Designing a minibinder against a GrpB family protein

The target was a GrpB family protein from the Vibrio harveyi group.

Target sequence: MNNNLGLKKGTVSIVPFGTEFKRYYIEKEEKINKILSGLTYYIEHIGSTSISNFEGKPIIDIVIGIDDIQQVEIYTRKLEKIGYISHGFLKGAGGHILSLSNNDKTTCLIHIVRYNSFKWKKYLTFRDYLNCHGQKRDSYLHEKKRLSKLYGNNREMYTKNKRSFIIKLEKESLKWNRLRYKDLQ

Starting binder: MKITRTKEEIKLSQEIEDPNGEGIWVLQKIFSADVSEEEFERQVREFRERLERVKEERKNAHPF

Predicted starting complex, target first:
Amino acid sequence: MNNNLGLKKGTVSIVPFGTEFKRYYIEKEEKINKILSGLTYYIEHIGSTSISNFEGKPIIDIVIGIDDIQQVEIYTRKLEKIGYISHGFLKGAGGHILSLSNNDKTTCLIHIVRYNSFKWKKYLTFRDYLNCHGQKRDSYLHEKKRLSKLYGNNREMYTKNKRSFIIKLEKESLKWNRLRYKDLQ
Amino acid sequence: MKITRTKEEIKLSQEIEDPNGEGIWVLQKIFSADVSEEEFERQVREFRERLERVKEERKNAHPF
């Protein structure tokens, strides 16, 4: 079967996410769990491929939460053994991004953050928000398709023009999450 | 780009503003100071290529 995972660098692609994308995540997670065996961490499927009835870039996004971000090198060194390339760390707050590529296509991004940090919660909240709010999910998908048609394969302009829409949705998701938590108290 | 040299090591370092407002990202590479000029130039060239790839990926780094 043809493998529909991966985005050629510098391009824009919006693909529908069939059930195979959950399988792709599980396969990545299994390799990660094997190489990080014995370490403490939390791992979640995030990003567009973690949203039901959605479309977007065909890249698996994974968040890994660790208790002590000062120890991140222990994790990144192990992930590098299974092909991930470190893209650096976030000054002050900590955090790391690693990427996995196959034949000049990026297939997976790992985001390492402190467990239960603002960034950890933001990633999960945005995922949950879009999964729970079909209208917002559809509106965002429509905007992605509009921008993709408008800018074609100009990834820089596509990303730049998508940013304000993302910021708005992120603010909404965080407000939704706070209100949801407040109601439960 | 910042280059720091000690007797034992050379460190290449570059700060990158996160396009999503998350702060300052730091890309680093450390290698032996006991290298030929050709090897040093190769390391710098590779670091710059890696830096450009990282900048490109971070422009679309939001996972959604």

All structures and binding outcomes described here were computed, not measured.

The first mutant, E15S/E56P/R58K, scored below the starting design and could not be placed reliably on the target. Binder E15 had formed a salt bridge with target K91, and R58 had hydrogen-bonded to the backbone of target H87. E56 made little contact, but proline there could have distorted the binder's helix. No single swap could be blamed.

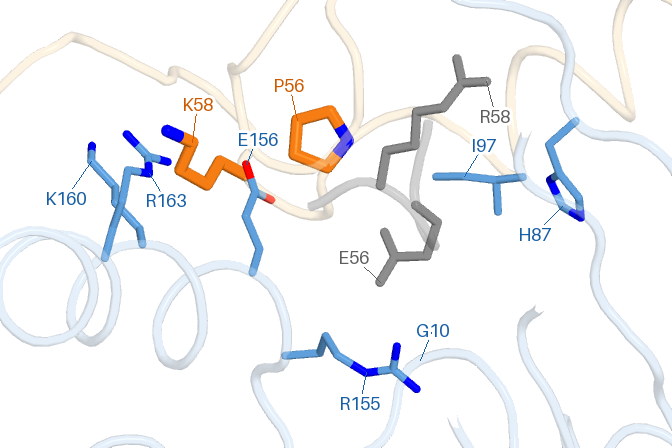
R58K and E56P overlaid on the earlier pose near target G10, H87 and R155, with old side chains gray, new ones orange and target residues blue. Dashes in these pictures mark polar contacts in a single prediction; some don't hold up in repeat predictions, and the text doesn't count them.

E56D/N60G scored level with the starting design, which remained the incumbent. Shortening the acid at helix position 56 left only a faint contact with target R155. G60 gave up asparagine's contact with that arginine but made a backbone hydrogen bond to target K57, perhaps an even trade.

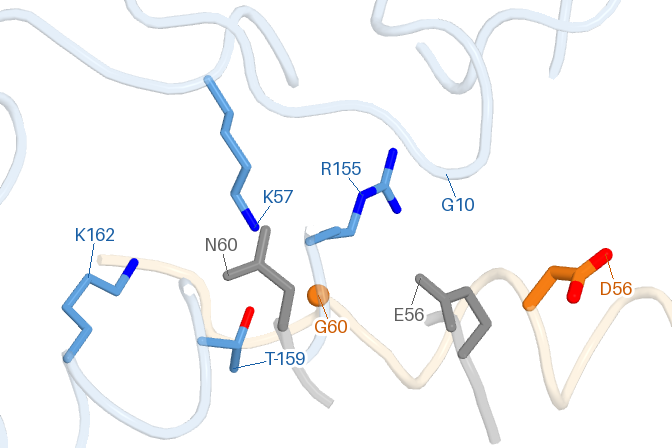
N60G and E56D with target G10, K57 and R155.

The calculation disfavored L27E/Q28E/F64L, for which the binding mode was uncertain. Binder strand residues L27 and Q28 had rested against target H87 and F89, while the terminal F64 sat among target G47, I51, F126 and R127. Adding charge beside those rings or removing the terminal aromatic could each have been costly.

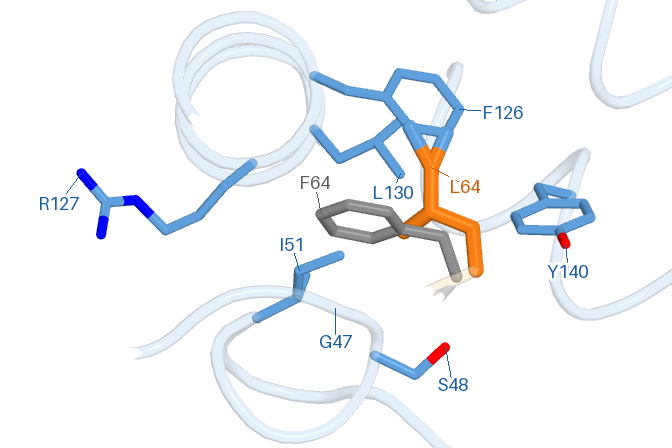
F64L with target G47, I51, F126 and R127.

L27W left the predicted binding about the same. Tryptophan kept leucine's contact with target H87 and also reached S86, while binder E57 traded a hydrogen bond to target T106 for bonds to H87 and S99. This strand position apparently had room for bulk without rewarding it.

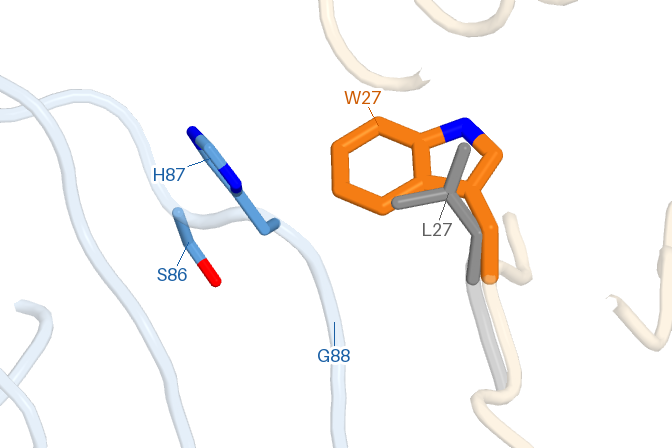
L27W with target S86, H87 and G88.

V26Y/K59T also scored alongside the incumbent. Y26 preserved the binder strand's backbone hydrogen bond with target F89 but lost valine's packing there. In the helix, T59 moved from target E156 to R155 and made a backbone hydrogen bond to T159. The rearrangement brought no net advantage, and neither swap was kept.

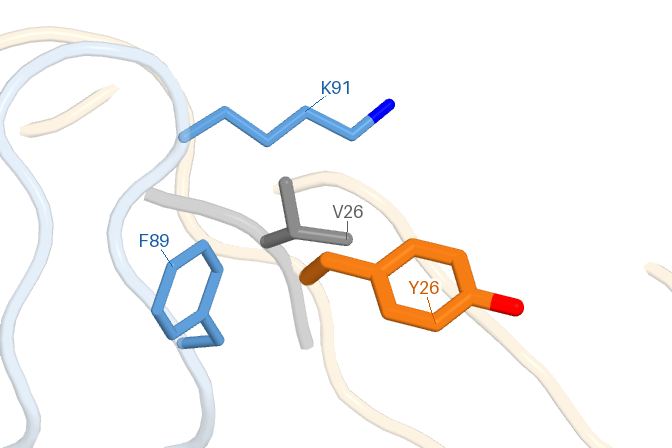
V26Y with target F89 and K91.

R53L was favored by the calculation and became the incumbent. The arginine, on the binder's helix, had made no lasting contact, whereas leucine nestled against target I85 and K9. A compact nonpolar side chain probably suited the isoleucine and the lysine's hydrocarbon stem better than another positive charge did.

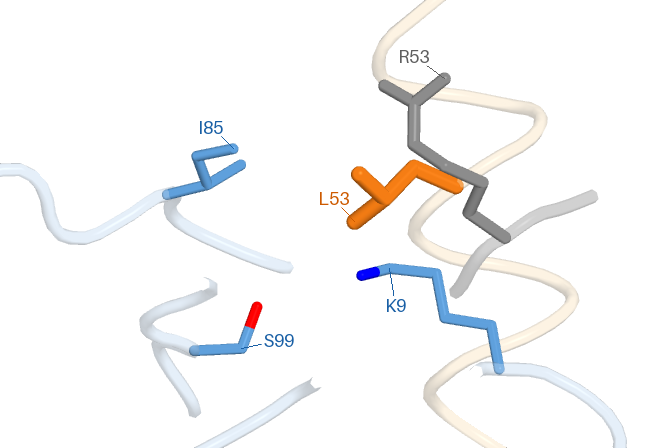
R53L with target K9, I85 and S99.

I24D/K59R was expected to be a weaker binder than the incumbent. D24 retained the strand's backbone hydrogen bond with target K91 but lost isoleucine's packing against it, and formed no salt bridge in return. R59 exchanged a backbone hydrogen bond to target T159 for contact with R155, bringing like charges together. Either could explain the decline.

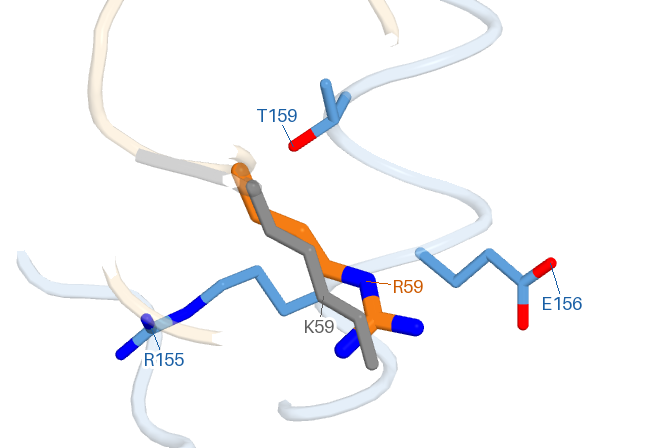
K59R with target R155, E156 and T159.

E56D/F64W scored neither above nor below the incumbent and was set aside. D56 replaced a hydrogen bond to the backbone of target G10 with a salt bridge to R155. W64 kept phenylalanine's contacts and added packing against target S48, suggesting that the terminal pocket could accommodate a larger aromatic.

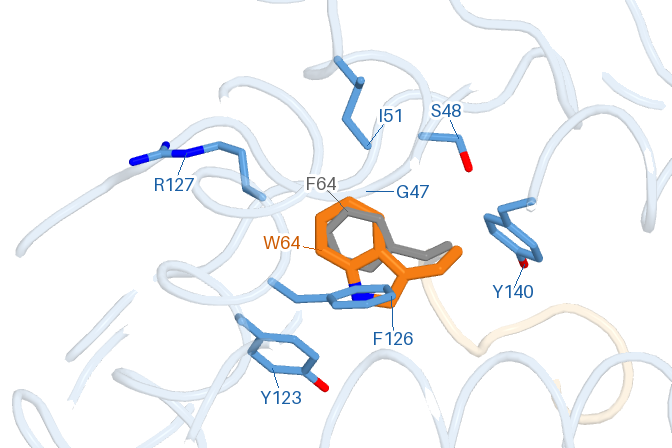
F64W with target G47, S48, I51, F126 and R127.

H62Y scored above the incumbent and was carried forward. In the binder's tail, histidine had already touched target I166 and hydrogen-bonded to K57 and E170. Tyrosine preserved all of this and also lay against E170, while binder F64 gained contact with target Y123. The longer side chain likely covered more surface while still offering the glutamate a hydrogen-bond donor.

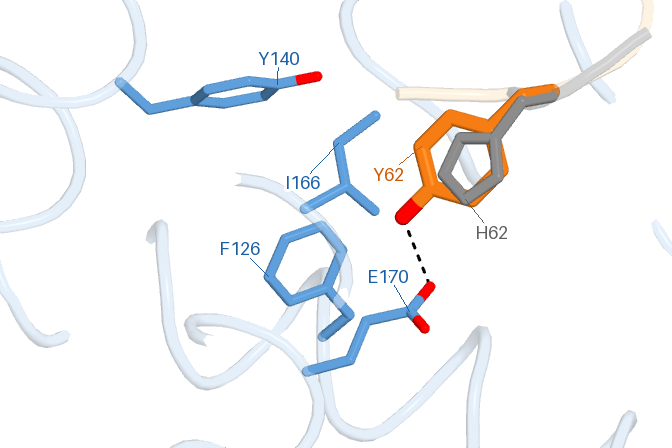
H62Y with target F126, Y140, I166 and E170.

P63F was disfavored by the calculation. The tail proline had fitted against target I46, D61, H111 and Y123, with a backbone hydrogen bond to S48. Phenylalanine retained only H111 and Y123, and binder W25 and L27 also lost contacts. Proline's small, rigid ring probably held the tail in a shape that the site accepted.

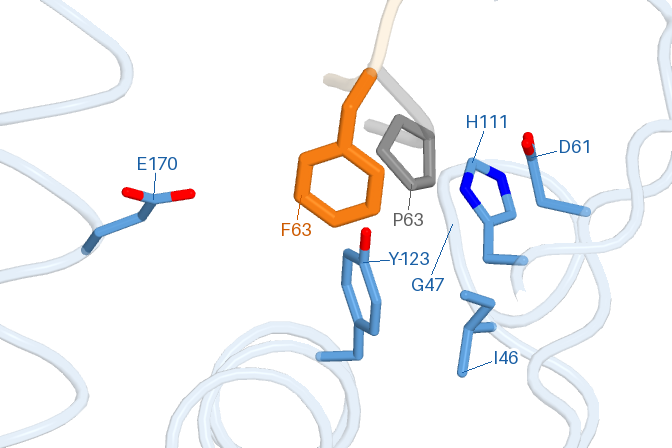
P63F with target I46, D61, H111 and Y123.

L27I/R50N/A61G scored far below the incumbent. I27 still met target H87, but helix residue N50 only grazed I85, where arginine had hydrogen-bonded to the backbone of S86. G61 lost alanine's light contacts and may have loosened the tail. The binder shifted, with W25 slipping from target G95 and H96, though which swap caused this was unclear.

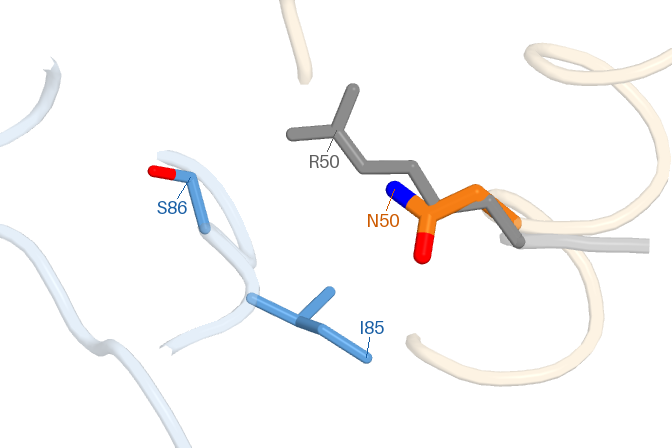
R50N with target I85 and S86.

With E22T, the binder was expected to be weaker. The loop glutamate had formed salt bridges with target K119 and K122, whereas threonine merely brushed L90. Binder W25, L53 and E56 lost contacts too, while other residues gained some, so the missing charge was not necessarily the whole explanation.

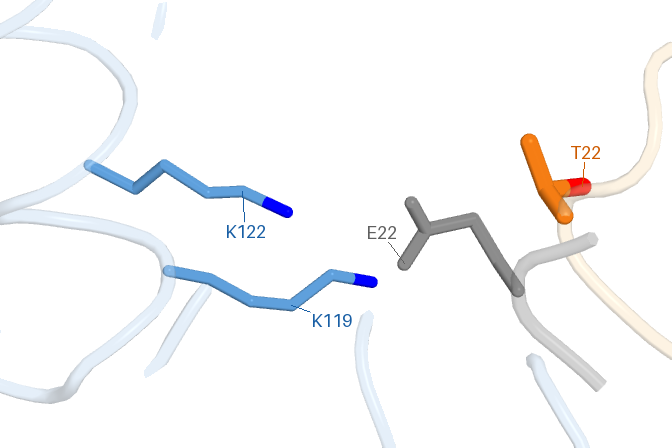
E22T with target K119 and K122.

The calculation strongly disfavored W25S/N60Y/A61I. Binder W25 had spread across target G88, F89, L90, G95, H96 and I97, and serine kept only traces of that contact. Y60 lost a hydrogen bond to target R155 but reached E156 and T159, and I61 met I97. Losing the strand's large hydrophobic anchor was the likeliest cause, although it was not tested alone.

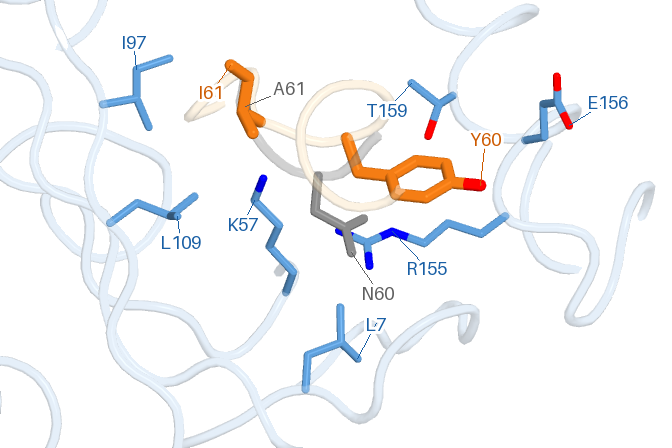
N60Y and A61I with target I97, R155, E156 and T159.

V54A/K59Y was expected to be a stronger binder and took over as the incumbent. Both swaps lay in the binder's helix. A54 still touched target H87, which L53 now reached as well. Y59 lost a backbone hydrogen bond to target T159 but lay across R155, E156 and T159, and binder E56 gained a salt bridge to R155. A broad, uncharged ring may have suited this charged patch, but the credit belonged to the pair.

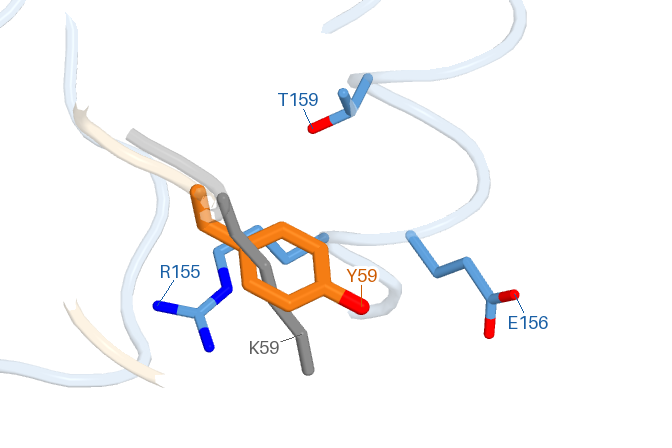
K59Y with target R155, E156 and T159.

E22L/R58L/F64Y scored above the incumbent and was kept. L22 gave up the salt bridges to target K119 and K122, and L58 lost its hold on H87, leaving only faint contacts with L90 and I97, respectively. Y64 preserved the terminal pocket's packing and added hydrogen bonds to the backbone of target G47, Y123 and R127, though a bond to K144 disappeared. The new hydroxyl was a plausible source of the gain, but was not isolated. The salt bridges were evidently dispensable here, and the contacts did not explain why leucine at 22 was tolerated when threonine had been disfavored.

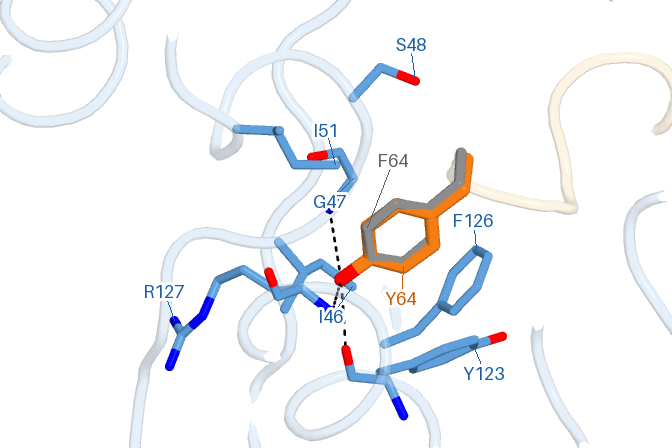
F64Y with target G47, I51, Y123, F126 and R127.

The best design overall carried E22L/R53L/V54A/R58L/K59Y/H62Y/F64Y and scored far above the start, with a confidently predicted interface.

Final binder: MKITRTKEEIKLSQEIEDPNGLGIWVLQKIFSADVSEEEFERQVREFRERLELAKEELYNAYPY

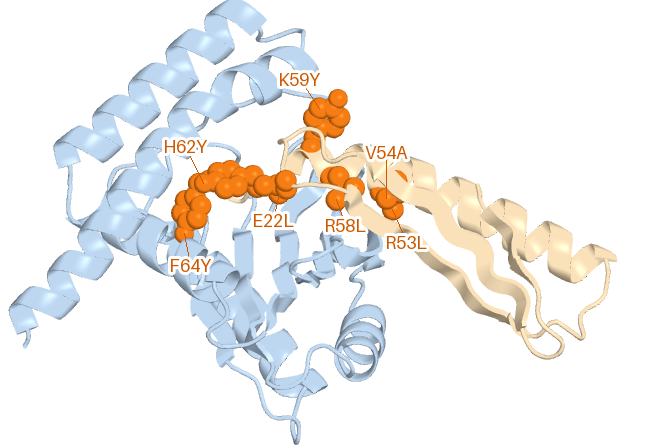
The final complex, with the target pale blue, the binder pale orange and side chains that differ from the start as orange spheres.

The predictions favored a binder that held this target through a strand, a helix and a tail. Strand positions 24 and 26 paired their backbone with target K91 and F89, and the best design kept nonpolar side chains there, with tryptophan at 25 spanning target G88 to L90, H96 and I97. The helix benefited from leucine at 53 near target I85 and, as a pair, alanine at 54 beside H87 and tyrosine at 59 over R155, E156 and T159. The tail did best with tyrosine at 62 against target I166 and E170, proline at 63 beside S48, and an aromatic at 64 among I51, Y123, F126 and R127, tyrosine in the best design.

The calculation argued most directly against phenylalanine at binder position 63 and threonine at 22. On the less certain evidence of combined swaps, it also discouraged shrinking W25 or R50, replacing the terminal aromatic with leucine, placing acids at 24, 27 or 28, and putting proline into the helix.